# Mutating a minibinder against an archaeal nucleic acid-binding protein

The target is a nucleic acid-binding protein from Archaea.

Target sequence: MSNSGPLIHLAKVGLLHLLKNYNVVIPHEVKYEVVDVGKERGYADAFLVERAIEDGWIRVINVSVDKKFADIAKLAGLHEAETTVVYYAYQNKVTALLDDDPARVFARALGVKVRGSLGLLIEGLKNGLITYSEALKGLDNFADIMYLSSTIYKLVLKEIEKWKH

Starting binder sequence: QDDDDDDDELDDIIDDEDEDAELEYLAQMFYILKKKFRQIEKRLEKVEEDDDGNDEEEEEIEEIIEFYEEILDKFKKNEKKVKKRRAQRQ

Predicted structure:
């Protein structure tokens, strides 16, 4: 289940199609934030995500979050959309797509598998969905739209270089 | 833990860059869970004192206790993983 961060970041760098192979679901709260609010603000990435939903490879679902889980998640600093994403991933034993540190740490603490935009880039390279050159460009484009420490940039670059041919 | 350290490299490597922050976060989570356990124990004591055989409320409280024990076990397992990785990176 994906939160807003990976959708926005992948769409902005032209790599949203990396999600086609993952049966991506999003809660209504994430769809509202990315598509409805984003379109209202004129963000081009909102229209790309809306098209993915219309084409059927990103599915919007409703999730009822168990109150005892929501209580813990709220105290742990998660807001409603993050709580829903992590809850669904925990209950269904599926990967949570998260870029934000508080939600990633909470999900990992629960033993939930986490992937972010950078991990999806590397998986796309590994699976032949993008080329070595496209992965390098994707990393540089991510560095323009999100904070990337030099340490994280170098780690991702080192990973990309394993696929140089 | 029985994890193959070679399988989930990039997102784990990224998240492991700030091990001190992750351990501090886990300490906050342990505090939160201990607080919730105390609240639940107080509810269970009240239900048991009423002596009316309200099995439905007692079953609800037992489900909450089992859930919080499950979450605590997950956090303890993750704490062990983080501490193991930190020790290996010396």
């Amino acid at each position: 289940m994906s939160n807003s961060g990976p959708l926005i970041h992948l769409a902005k760098v032209g790599l949203l199609h990396l999600l086609k192979n993952y049966n991506v679901v999003i809660p209504h709260e994430v769809k509202y934030e990315v598509v409805d609010v984003g379109k209202e603000r004129g963000y081009a990435d909102a229209f790309l995500v809306e098209r993915a939903i219309e084409d059927g490879w990103i599915r919007v679902i409703n999730v009822s979050v168990d109150k005892k889980f929501a209580d813990i998640a709220k105290l742990a600093g998660l807001h409603e959309a993050e709580t829903t994403v992590v809850y669904y991933a925990y209950q269904n034993k599926v990967t949570a797509l998260l870029d934000d540190d508080p939600a990633r740490v909470f999900a990992r603490a629960l033993g939930v598998k986490v992937r972010g935009s950078l991990g999806l880039l590397i998986e796309g390279l590994k699976n032949g969905l993008i080329t070595y050159s496209e992965a390098l460009k994707g990393l540089d484009n991510f560095a323009d739209i999100m904070y990337l420490s030099s340490t994280i940039y170098k780690l991702v670059l080192k990973e990309i270089e394993k696929w140089k041919h | 833990q029985d994890d193959d350290d070679d399988d989930d490299e990039l997102d784990d490597i990224i998240d492991d860059e700030d091990e001190d922050a992750e351990l501090e976060y886990l300490a906050q989570m342990f505090y939160i869970l201990k607080k919730k356990f105390r609240q639940i124990e107080k509810r269970l004591e009240k239900v048991e004192e009423d002596d009316d055989g309200n099995d439905e409320e007692e079953e609800e409280i037992e489900e909450i206790i089992e859930f919080y024990e499950e979450i605590l076990d997950k956090f303890k397992k993750n704490e062990k993983k983080v501490k193991k990785r930190r020790a290996q990176r010396q």

All structures and binding effects described here come from computation rather than experiment.

1. What does D8→S/Y25→W/F75→Y do to the starting binder? The combination is predicted to be severely damaging. Originally, binder D8 in helix 1 forms a salt bridge with target K113, Y25 in helix 2 lies against target V105 and F106, and F75 in helix 3 meets target F106, A109 and L110. The mutant cannot be placed reliably on the target. A lost charge, a larger ring or a hydroxyl in a nonpolar patch could each be responsible. The starting design remains the current lead.

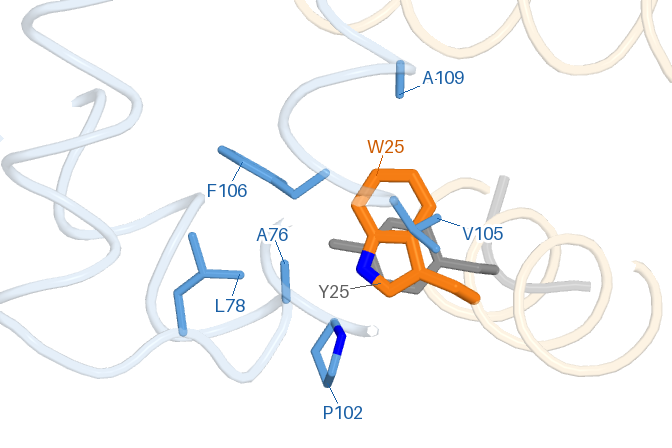
Y25→W near target V105 and F106, with the old side chain gray, the new one orange and target residues blue. These views use one predicted model apiece and draw its polar contacts as dashes; only those that persist from model to model count as bonds in the text.

2. How does I32→R fare in binder helix 2? It is predicted to be tolerated, with no real gain, and is not kept. Isoleucine rests against target L75, whereas arginine hydrogen-bonds to that residue's backbone. The polar contact may roughly compensate for the nonpolar one it replaces.

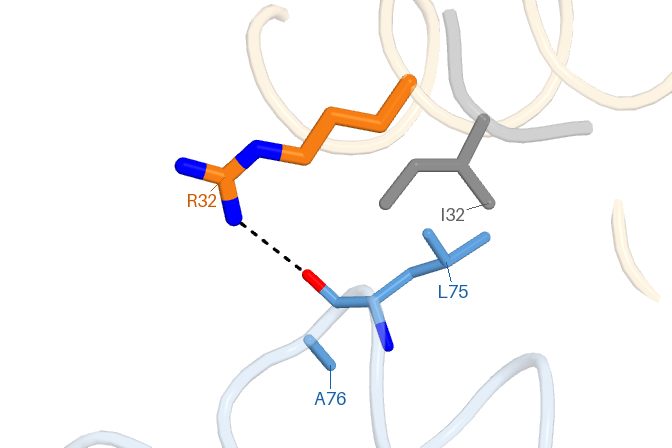
I32→R beside target L75 and A76.

3. What follows from D8→E/D11→V/I14→F, in binder helix 1 and the loop after it? These mutations are predicted to be neutral overall, so the current lead stands. Binder position 8 loses its salt bridge to target K113, and position 11 loses both its bridge to target R104 and its hydrogen bond to the G116 backbone. The binder shifts, and position 14 moves from target L118 and I152 to I122, V156 and E159. Binder L10 loses its packing, while D12 gains a bridge to target R115. This region seems able to exchange contacts at little cost.

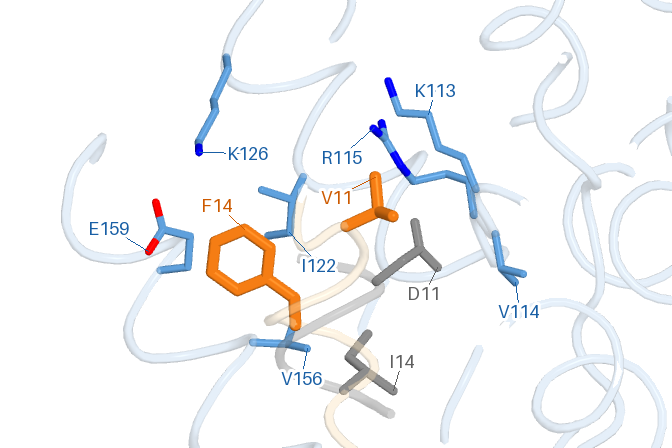
D11→V/I14→F near target R115, I122, V156 and E159, with the old binder overlaid on the new pose.

4. What about D15→Y/I32→V/F67→P? This mutant is predicted to be highly damaging and is dropped, having no dependable binding arrangement. In the current lead, binder loop residue D15 pairs with target R104 and R108, I32 touches target L75, and F67 in helix 3 covers target K68, F69 and I72. Proline is a plausible culprit because it removes the ring and interrupts helical hydrogen bonding, but the other mutations may contribute.

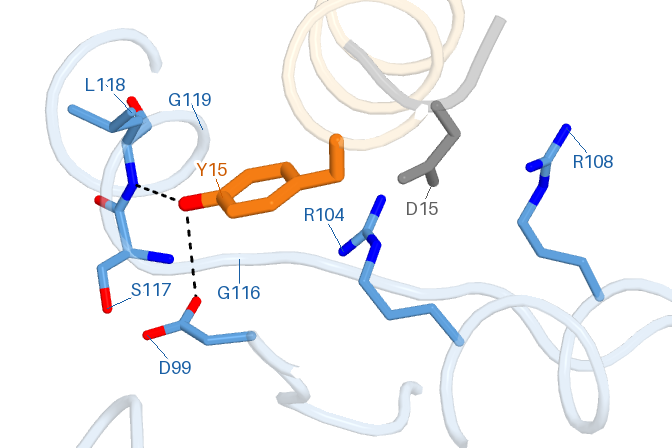
D15→Y near target R104 and R108.

5. How does the binder respond to I32→L/L33→E/F67→L, across helices 2 and 3? The set is predicted to be severely damaging and is discarded. The original binder residues form a nonpolar surface, with I32 on target L75, L33 on target I72, and F67 on target K68, F69 and I72. No trustworthy complex emerges for the mutant. Burying glutamate beside target I72 would probably be costly, and leucine may cover less surface than phenylalanine, but these effects cannot be separated.

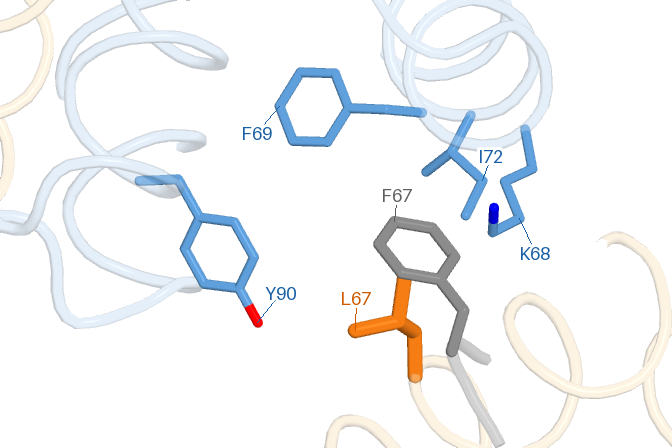
F67→L near target K68, F69 and I72, with the mutant overlaid on the earlier pose.

6. What happens with L10→Q in the binder's loop? It is predicted to be advantageous, and this mutant becomes the current lead. Leucine sits among target L118, I122 and V156, while glutamine lies against target K113 and makes a backbone hydrogen bond to R115. Nearby salt bridges rearrange: binder D8 releases target K113, D11 switches from target R104 to R108, and D12 picks up target R104. A polar residue may help this acidic loop settle along the target's basic surface, outweighing the lost hydrophobic contacts.

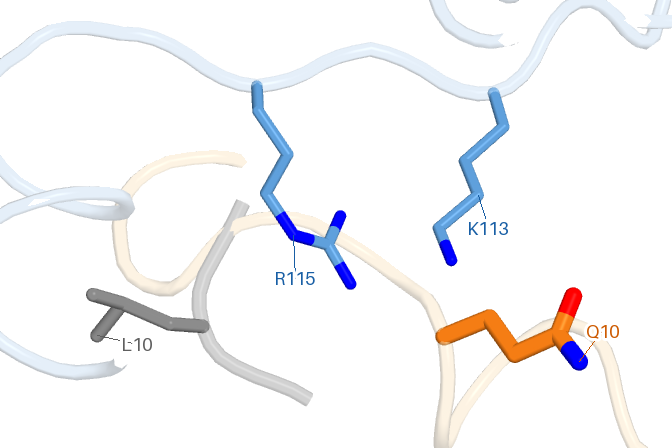
L10→Q beside target K113 and R115, with the old binder overlaid on the new pose.

7. What is the effect of Y68→A in binder helix 3? It is predicted to be strongly damaging, and tyrosine stays. Binder Y68 leans on target I72, and with alanine the binder's placement becomes uncertain. A methyl group probably cannot span the same gap, and the tyrosine may also support the binder's own fold.

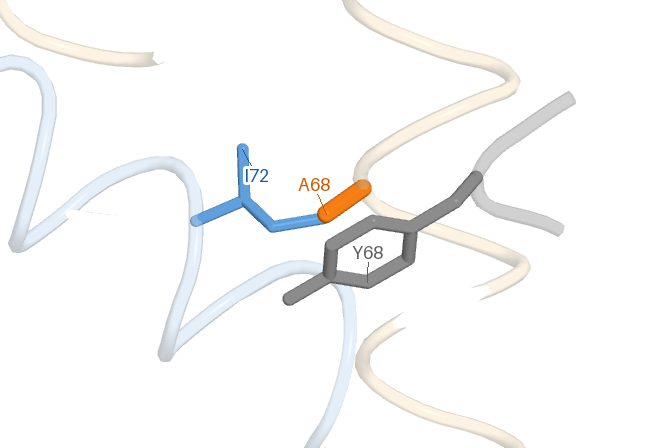
Y68→A opposite target I72.

8. How does F75→Y behave alone? This helix 3 mutation is predicted to be severely damaging and is rejected. Binder F75 nestles against target F106, A109 and L110, but the tyrosine mutant yields no reliable complex. Since only a hydroxyl is added, the site probably lacks either room or a hydrogen-bond partner for it. This mutation could account for the first mutant's result, though that does not clear its companions.

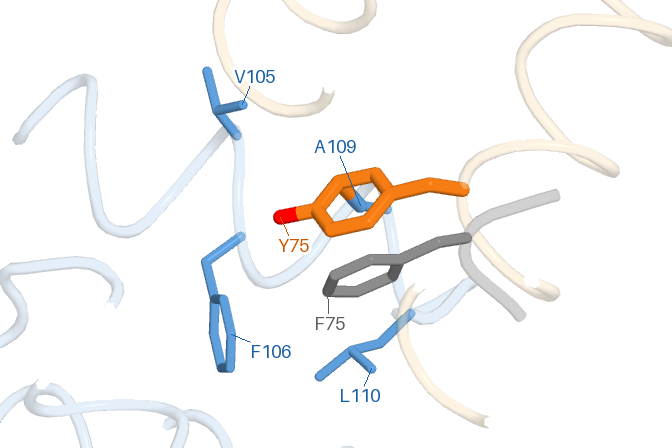
F75→Y among target F106, A109 and L110.

9. What does the charge reversal R85→D do in binder helix 3? It is predicted to be tolerated without benefit, leaving the current lead unchanged. Binder R85 sits near the similarly charged target R108. Aspartate removes that pairing but finds no lasting partner. Elsewhere, binder I13 gains contact with target L118 and Q10 loses contact with target K113. The repulsion may cost little, perhaps because water screens it.

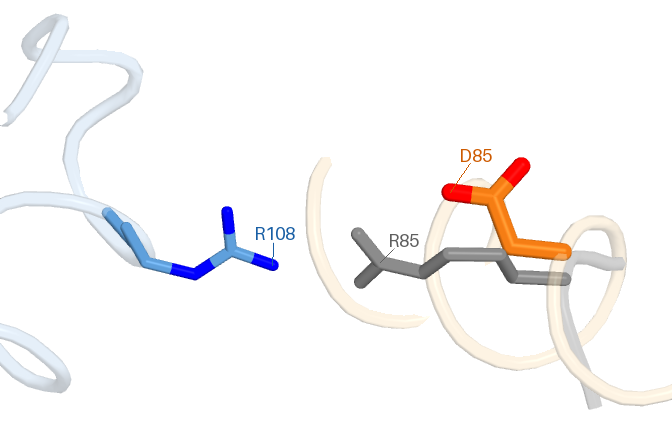
R85→D near target R108.

10. Where does Y25→M, in binder helix 2, take the design? The mutation is predicted to be advantageous and joins Q10 in the current lead. Tyrosine contacts target V105 and F106, while methionine contacts target D101 and V105. Neighbours gain contacts too: binder E22 and L26 reach target V105, and M29 reaches target P102. A slimmer, flexible side chain may let the helix seat more closely.

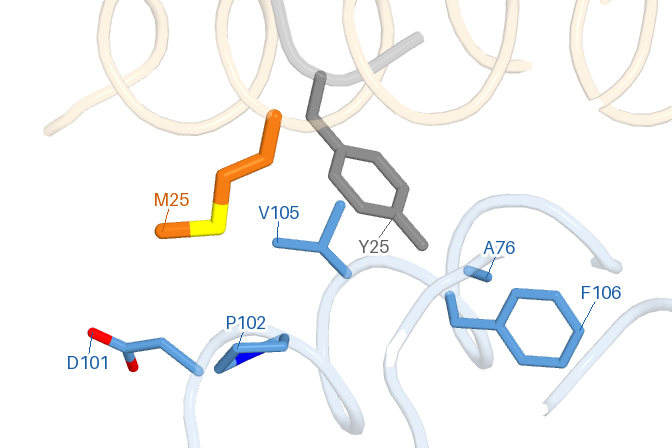
Y25→M near target D101, V105 and F106.

11. What comes of E9→D/L26→F/N78→F, one mutation in each binder helix? Together they are predicted to be neutral, and none is carried forward. Binder position 9 loses a glancing contact with target R115, position 26 moves from target V105 to A109, and position 78 adds target R108 to its contact with A109. There appears to be room for aromatic rings here, but no net reward in this combination.

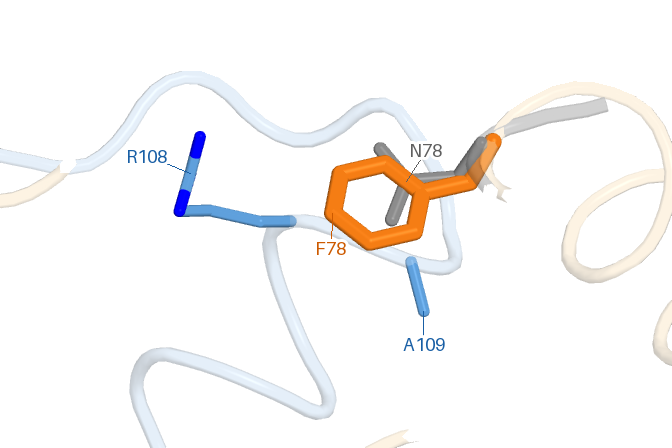
N78→F beside target R108 and A109.

12. How does D11→E/M29→Q/N78→Q compare? This mutant is predicted to be advantageous, so all three mutations enter the current lead. In helix 2, binder M29 contacts target A76, P102, V105 and F106. Glutamine keeps the packing with A76 and F106 and hydrogen-bonds to the backbones of A76 and P102. In helix 3, binder Q78 reaches target R108 as well as A109, while loop position 11 gives up faint contacts with target K113 and R115. Binder E22 also lets go of target V105 and R108, and M25 of target D101. An amide satisfying the target's backbone groups is an appealing explanation, but no mutant isolates it.

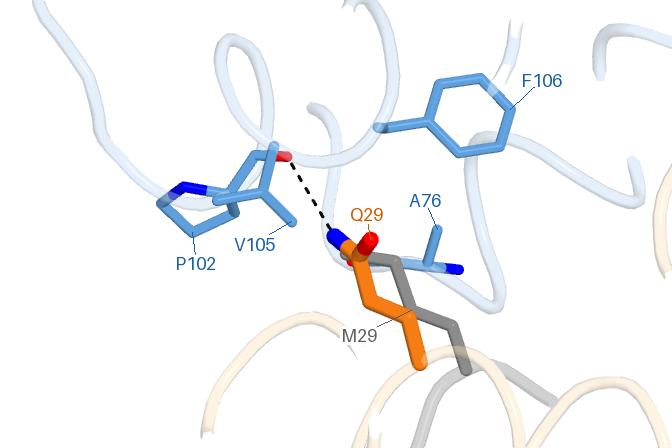
M29→Q among target A76, P102, V105 and F106.

13. What does D15→V change in the binder's loop? It is predicted to be tolerated, leaving the design about level, and is not retained. Binder D15 now lies near target E159, another negative charge, and valine packs against that glutamate instead. As at binder position 85, removing an apparent repulsion brings no clear gain, and the contacts alone do not say why.

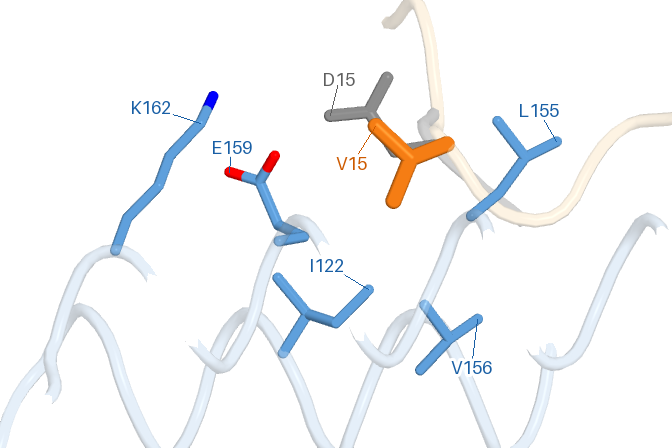
D15→V near target L155, V156 and E159.

14. What is the result of I14→R/D16→G/I32→R, in the binder's loop and helix 2? The trio is predicted to be neutral, and the current lead holds. The binder shifts, and position 14 leaves target R115 to form a salt bridge with D101 and a hydrogen bond to the D99 backbone, though it also presses against the target's positive R104. Glycine removes binder D16's bridge to target R104, while position 32 stays on target L75. Binder D15 replaces E17 as a partner for target R108. Gains and losses seem to cancel.

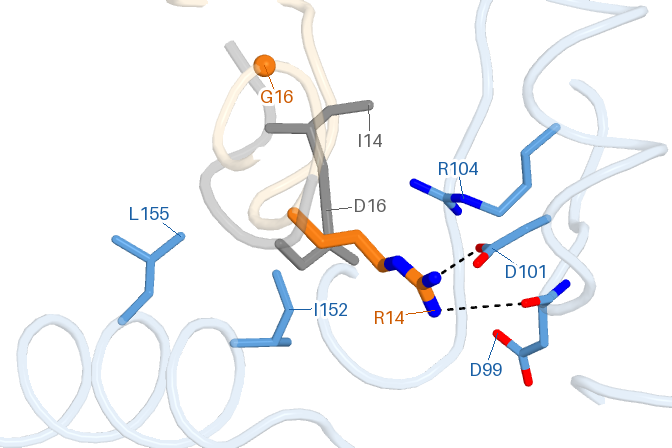
I14→R/D16→G near target D99, D101 and R104, with the old binder overlaid on the new pose.

15. How does I14→R/D18→P/Y68→F turn out? It is predicted to be highly damaging and is set aside, with no credible placement on the target. Beforehand, binder loop residue I14 rests on target R115, D18 grazes target T151 and I152, and Y68 in helix 3 contacts target I72. Because I14→R is tolerated in the previous combination, suspicion falls on proline constraining the loop or on the loss of tyrosine's hydroxyl. Neither is tested alone.

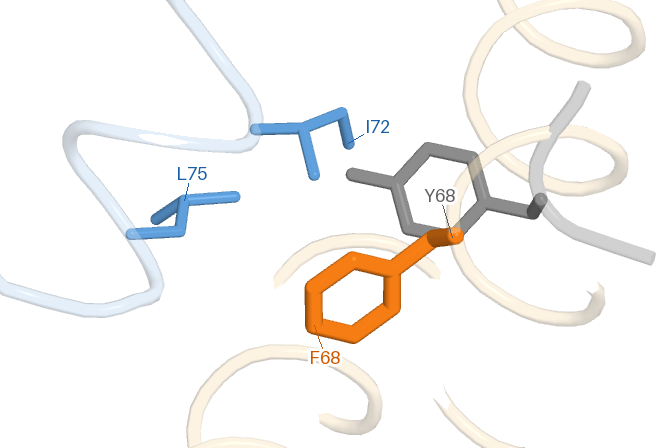
Y68→F beside target I72 and L75.

The best design is mutant 12, which carries L10→Q/D11→E/Y25→M/M29→Q/N78→Q and is predicted to be far better than the start, with a confidently modelled interface.

Final binder sequence: QDDDDDDDEQEDIIDDEDEDAELEMLAQQFYILKKKFRQIEKRLEKVEEDDDGNDEEEEEIEEIIEFYEEILDKFKKQEKKVKKRRAQRQ

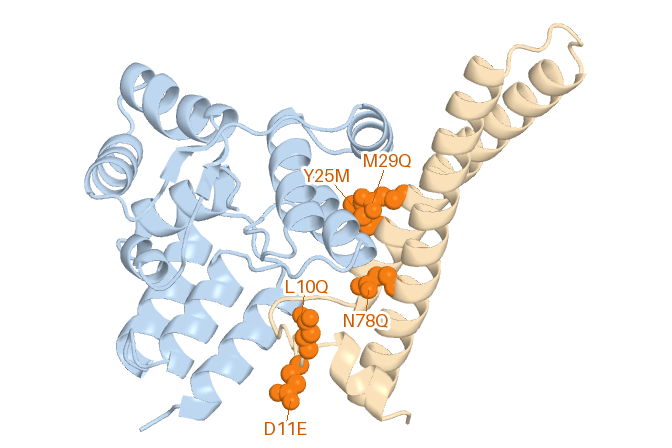
The final complex, with the target pale blue, the binder pale orange and side chains that differ from the start as orange spheres.

Against this target, the predictions favor two binder helices covering a largely nonpolar surface. In helix 3, they favor phenylalanine at 75 against target F106 and A109, and tyrosine at 68 against target I72. Binder L33, F67 and I71 also surround target I72, though their individual importance is untested. In helix 2, they favor flexible methionine at 25, against target P102 and V105. Glutamines at binder positions 29 and 78, one bonding to the target's backbone and the other lying along target R108 and A109, are favored as part of a set with E11.

In the binder's loop, the predictions favor polar glutamine at 10, with acidic residues facing target R104 and R108, although the exact pairings appear interchangeable. Binder position 32 accepts isoleucine or arginine, and relieving like charges at 15 or 85 offers little. The clearest changes to avoid are adding a hydroxyl to binder F75 and trimming Y68 to alanine. Evidence from combined mutations also suggests caution with a charge at 33, tryptophan at 25, proline at 18, phenylalanine at 68, and proline or leucine at 67.